Engineer: The target is a RiboL-PSP-HEPN domain-containing protein from Flavobacteriales.

Target sequence: MHSFSELILRSSAFLQNTLEEIENKILKELETSGATNHVKNLQMINLQKTFFFIGVFSYYEALLQERLECKNGFEETKNILKENNENELLENFIELQLIVNVLKHGKGRSYDQLFEKSDRKINIKIKAIDEAFFDEGNIDEISSLIEVNNEFIEQSIKIINDVSFKIQKYRSDIFI

Starting minibinder: SLALIFAMAMASFSMIAFLANPSNYDFAKSTLEYLLDFAKKNGDDDDDKDDYDFVERFLKFQLKFLDDYEKQ

Computed backbone of the complex, before any changes:
């Protein structure tokens, strides 16, 4: 049986291992190239992690929408969690949505909510606007406000898979 | 949509291939250029608009990264 949960666990592991190998190669070659090229390469590796997760999250929304036969997959999912008193998982999923919104859009309401949140559950490095600004010349609205790491990817995939498990528990005719 | 997911996977694969081995420059550049054109032409779907806008910006950034590499 091939589930979305199994797919994203395996693809995440493959991605993390592959990027680690590439990063190690770049660090080894650092002495033969300028520091600017090294920094840009490491930034691009980190952006692949961001791009991977946004792809996973976007597909998950479409998958939920198809399987739940609804107009908005994430809204229906949150309703299911709320109706069944899955309040902690619901809060984690909402925080994950805020993070993805910042990764896509940069500054805005989601960033303000996330930056001012004193009890964040998901491991991210979120930068103040003036801190992120010094790194301009790159994508300043999607990559410079939040730095993601392997722990973020692992926590976020666990949240998705926990959500999928609960949906299948409460809607037992649905396979994700 | 599935087409968007495939485009994102191919974009990531192409850049990773280049980062692993710069001899993949022509492959990566051609693939990213194709995907940028795809994202621009298909970005009118309101359900996917945020994702298409992000993918377009990311592809442009990746292509600029490759252009900077070529010029050094």

Analyst: All structures and binding effects here are computed predictions, not experimental measurements.

Engineer: Would L2W/I16S/Q62Y be expected to raise or lower binding? Binder Leu2 touches target Tyr59, Ile16 meets target Leu19 and Gln48, and Gln62 touches target Met44 and hydrogen-bonds to Gln48.

Analyst: It is predicted to lower it sharply. No reliable bound arrangement emerges, so no single substitution can be blamed. The starting design remains the reference.

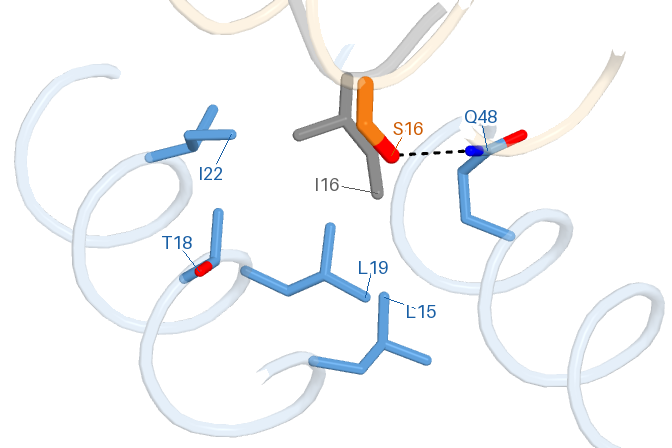
I16S near target Leu19 and Gln48, with the old side chain gray, the new one orange and target residues blue. Each close-up shows one of several predicted models, with close polar atoms joined by dashes; only those that persist from model to model count as bonds in the text.

Engineer: Is predicted binding enhanced by I16V alone, at that same Leu19 and Gln48 patch?

Analyst: No, essentially unaltered, so Ile16 stays. Valine keeps target Gln48 but loses Leu19, suggesting that contact is dispensable.

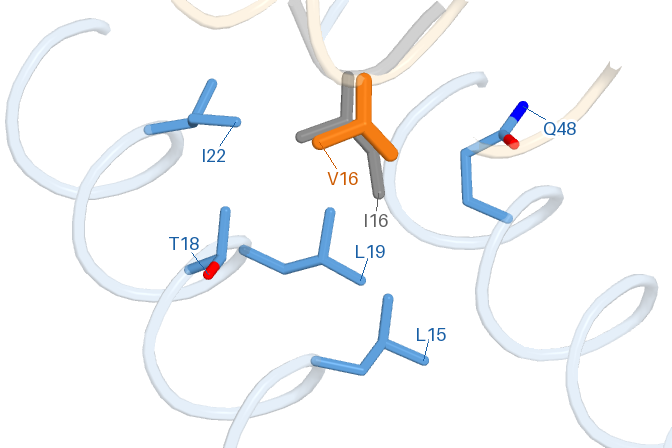
I16V near target Leu19 and Gln48.

Engineer: Binder Phe65 rests against target Lys40, Asn41 and Met44. Is F65W a help, a hindrance or neither?

Analyst: Neither, by prediction, and it is dropped. Tryptophan reaches the same residues, so the larger ring apparently adds little.

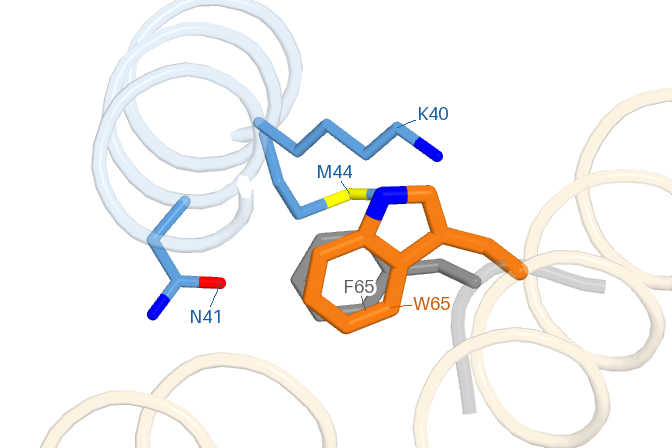
F65W beside target Lys40, Asn41 and Met44.

Engineer: Can S12L/M15Q/L19W be regarded as beneficial? Binder Ser12 hydrogen-bonds to target Gln48, Met15 touches target Met44 and Gln48, and Leu19 meets target Met44 and Ile45.

Analyst: No, it is predicted to be highly detrimental and is discarded. The complex is too uncertain to interpret. Lost hydrogen bonding or crowding could contribute, but the effects cannot be separated.

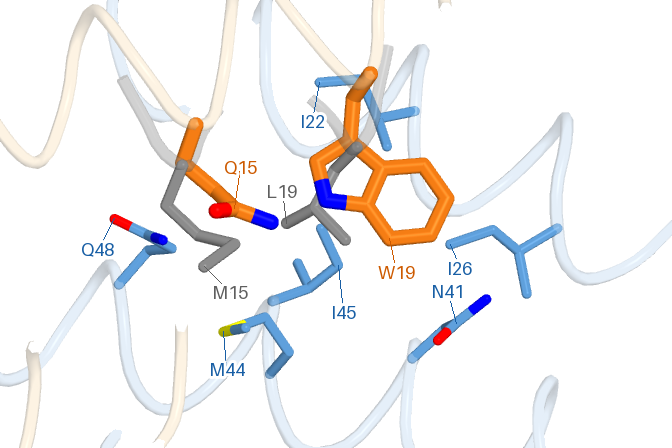
L19W and M15Q near target Met44, Ile45 and Gln48.

Engineer: Binder Phe61 contacts target Met44, Leu47 and Ile139. What happens with F61I?

Analyst: Predicted binding increases, making this the reference. Isoleucine sits against the target loop at Ile139 and Asp140. Binder Arg57 gains a salt bridge to Asp140 and a hydrogen bond to the target's Leu103 backbone. The smaller side chain may let this region settle closer.

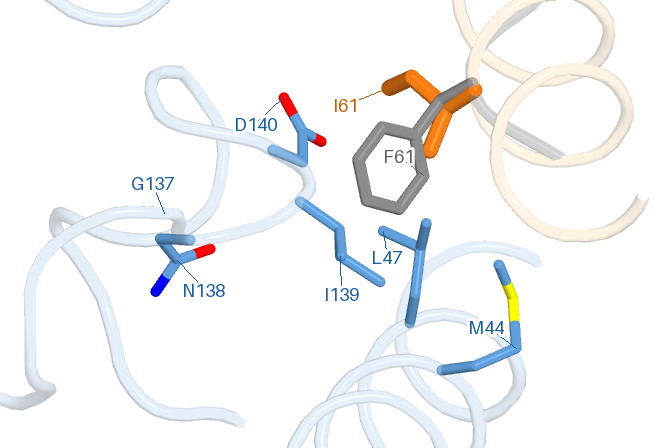
F61I near target Leu47, Ile139 and Asp140.

Engineer: Binder Phe58 now lies against target Leu47 and Phe51. Is F58K predicted to bind worse than the reference?

Analyst: Yes, it is expected to, so Phe58 stays. Lysine reaches both residues, but binder Arg57 loses its links to target Leu103, Asp140 and Ile142. A positive charge may be unwelcome on this hydrophobic patch, next to an arginine.

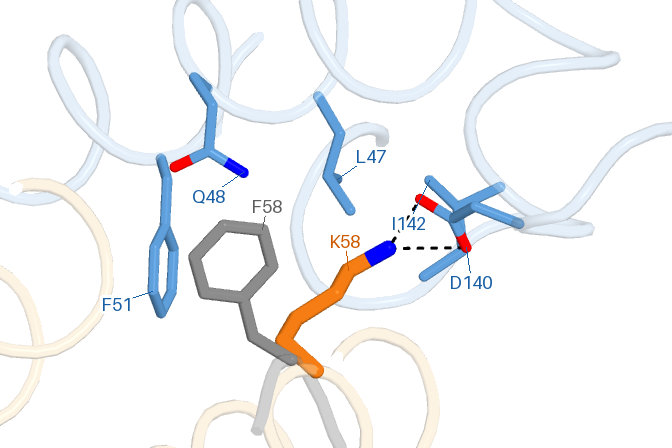
F58K near target Leu47, Phe51 and Asp140.

Engineer: Would S12N be expected to raise or lower binding? The binder's serine hydrogen-bonds to target Gln48.

Analyst: It is predicted to raise it, and this candidate becomes the reference. Asparagine keeps that bond, adds hydrogen bonds to the target backbone at Gln48 and Phe52, and nestles against Phe52. Its amide seems to reach partners that serine is too short for.

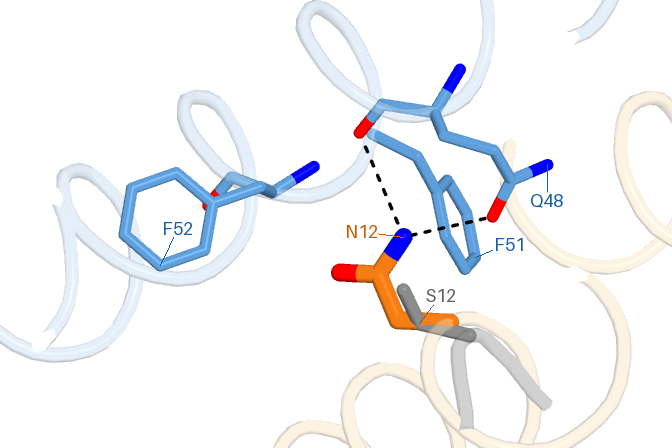
S12N beside target Gln48, Phe51 and Phe52.

Engineer: Is modelled binding enhanced by A20K/F54M/F58Y? Binder Ala20 touches target Ile22, Phe54 meets target Phe51, Ile54 and Lys104, and Phe58 contacts target Leu47 and Phe51.

Analyst: Yes, enhanced in the prediction, and all three carry forward. Lys20 still touches Ile22, while Met54 keeps Ile54 and Lys104 but leaves Phe51. Tyr58 retains the old contacts, adds target Ile54 and hydrogen-bonds to the Leu103 backbone. The helix may fit more snugly, but the credit belongs to the set.

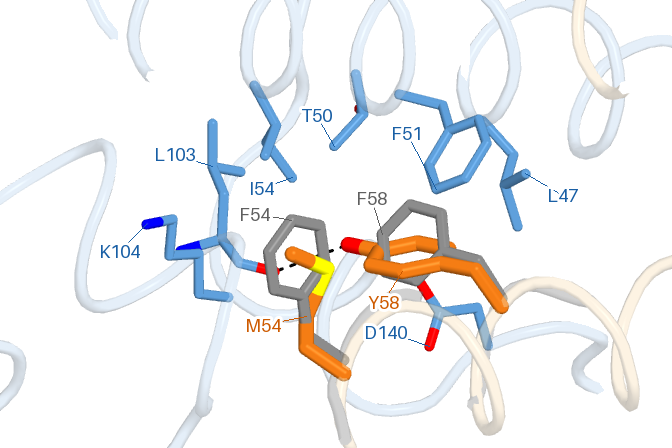
F58Y and F54M near target Phe51, Ile54, Leu103 and Lys104.

Engineer: Binder Asn12 hydrogen-bonds to target Gln48's side chain and backbone and touches Phe52. What is your verdict on N12R?

Analyst: A major predicted hindrance, so Asn12 stays. Arginine touches Phe52 but loses the hydrogen bonds, probably being too long to place its polar end there.

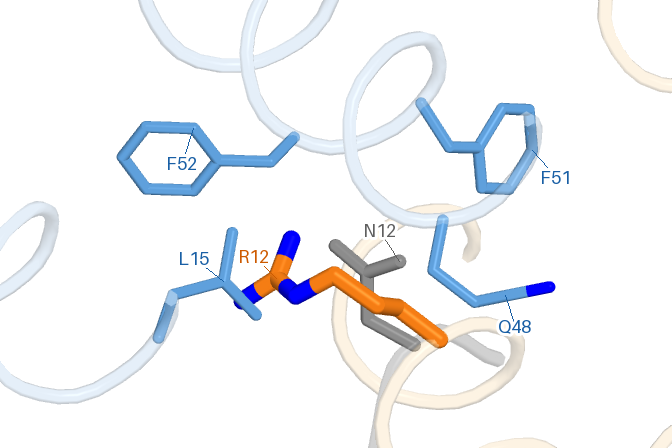
N12R near target Gln48 and Phe52.

Engineer: Can N12Y, replacing that same asparagine, be regarded as beneficial?

Analyst: No, it is modelled as strongly detrimental and is dropped. Tyrosine contacts target Leu15, Gln48 and Phe52 without hydrogen bonding. Extra surface apparently cannot replace the polar fit.

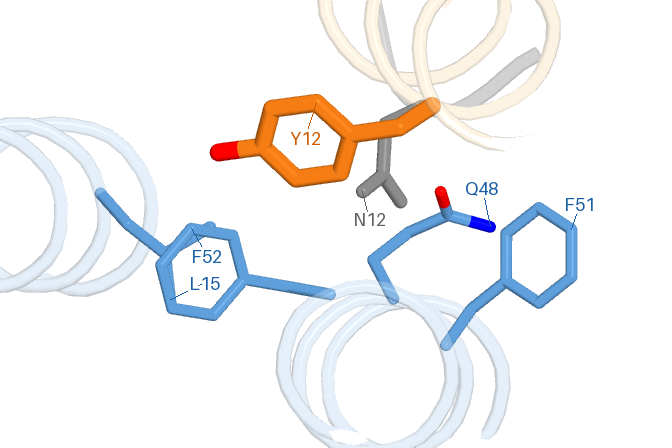
N12Y near target Leu15, Gln48 and Phe52.

Engineer: What happens if N12S returns that position to serine?

Analyst: Predicted binding decreases steeply, and the reference stands. Serine bonds to target Gln48 but misses its backbone and Phe52, and nearby binder Ile5, Met8 and Ile16 shed contacts. This suggests asparagine helps seat the whole first helix.

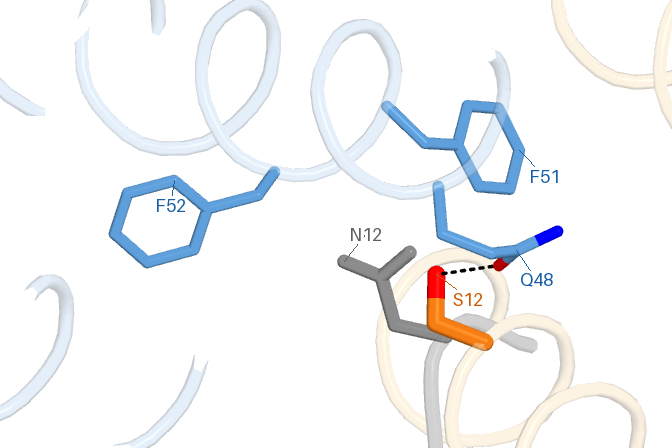
N12S beside target Gln48 and Phe52.

Engineer: Is N42E/Y58F/F65Y expected to bind worse? Binder Asn42 has no lasting target contact. Tyr58 touches target Leu47, Phe51 and Ile54 and bonds to the Leu103 backbone, while Phe65 meets target Lys40, Asn41 and Met44.

Analyst: No, it is predicted to bind about the same, and the reference stays. Glu42 also makes no stable contact. Phe58 loses the hydrogen bond but adds target Ser143, and Tyr65 gives up Lys40 while hydrogen-bonding to Asn41. These changes may each be minor, or may cancel.

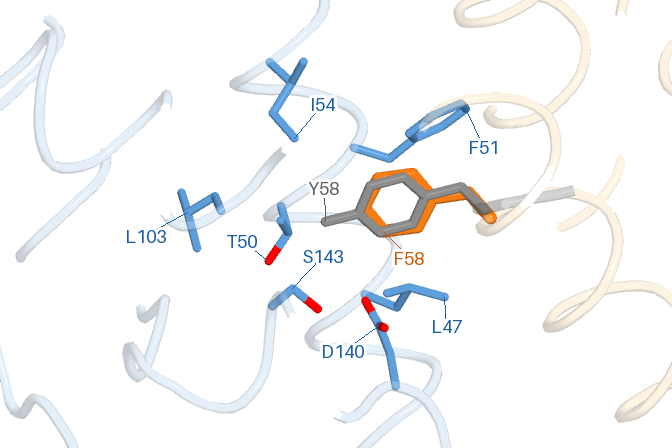
Y58F near target Leu47, Phe51, Leu103 and Ser143.

Engineer: Binder Asp51 forms a salt bridge with target Lys104. Would D51E be expected to raise or lower binding?

Analyst: Neither, by prediction, so Asp51 stays. Glutamate keeps the bridge and lies along the lysine. Either acid seems adequate.

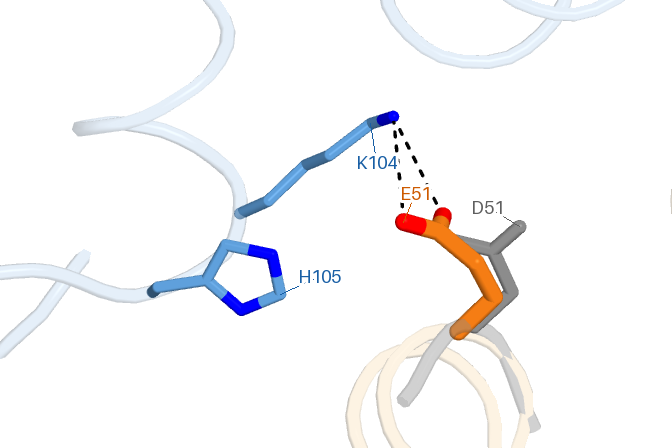
D51E near target Lys104 and His105.

Engineer: Is computed binding enhanced by Y58Q, replacing the binder ring that meets target Leu47, Phe51, Ile54 and Leu103?

Analyst: No, it is predicted to be essentially unaltered, and Tyr58 stays. Glutamine keeps Phe51 and hydrogen-bonds to target Asp140, perhaps offsetting the lost contacts. A ring appears optional, so lysine's trouble here more plausibly came from its charge.

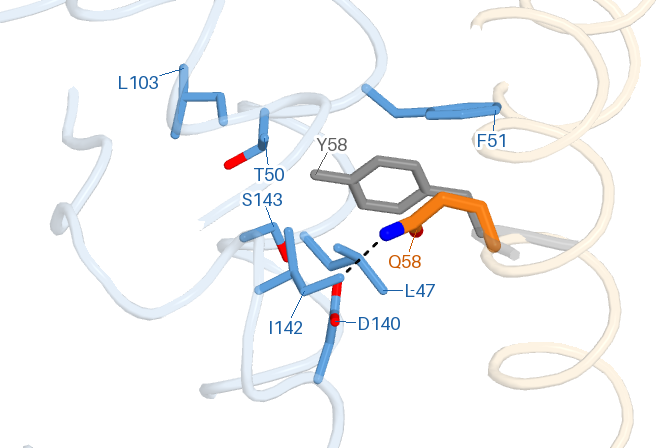
Y58Q near target Phe51, Leu103 and Asp140.

Engineer: Is I5F/A11Y/I61Q a help, a hindrance or neither? Binder Ile5 touches target Ser58 and Tyr59, Ala11 meets target Phe51, and Ile61 contacts target Ile139 and Asp140.

Analyst: A large hindrance, by prediction, and it is discarded. Phe5 keeps only Tyr59, Tyr11 adds target Gln48, and Gln61 trades its loop contacts for a hydrogen bond to target Ser143. Binder Leu2, Met15 and Ile16 also lose contacts. The new rings may displace the first helix, but no substitution is isolated.

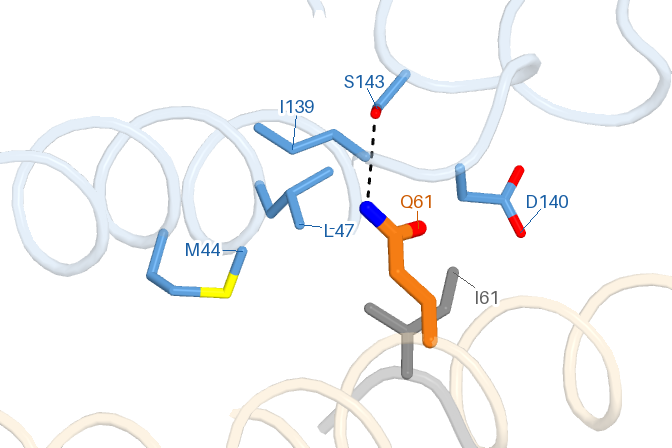
I61Q near target Ile139, Asp140 and Ser143.

Engineer: Which design is best overall?

Analyst: The one carrying S12N/A20K/F54M/F58Y/F61I. It is predicted to bind far better than the start, with a confidently modelled interface.

Final sequence: SLALIFAMAMANFSMIAFLKNPSNYDFAKSTLEYLLDFAKKNGDDDDDKDDYDMVERYLKIQLKFLDDYEKQ

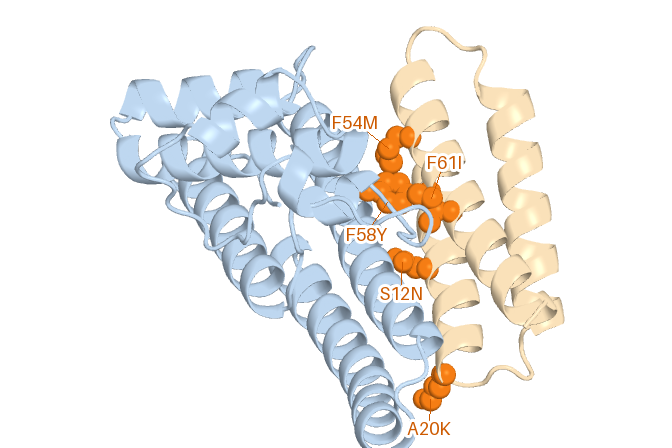
The final complex, with the target pale blue, the binder pale orange and side chains that differ from the start as orange spheres.

Engineer: What does this target want from a binder?

Analyst: The predictions most clearly favor asparagine at binder position 12, bonding to target Gln48's side chain and backbone beside Phe52. They also favor isoleucine over phenylalanine at 61, against the target's Ile139 and Asp140 loop, with binder Arg57 bridging to Asp140.

Around these, binder Ile5, Met8, Ala11, Met15, Ile16 and Leu19 supply a nonpolar face covering target residues such as Met44, Phe51 and Tyr59. Binder Lys20, Met54 and Tyr58 are favored as a set. There is latitude for valine at 16, either acid at 51, an uncharged ring or glutamine at 58, and different aromatics at 65.

The predictions argue against serine, arginine or tyrosine at binder position 12 and lysine at 58. Bulky additions to the first helix also look risky, though that evidence comes, outside position 12, only from combined substitutions.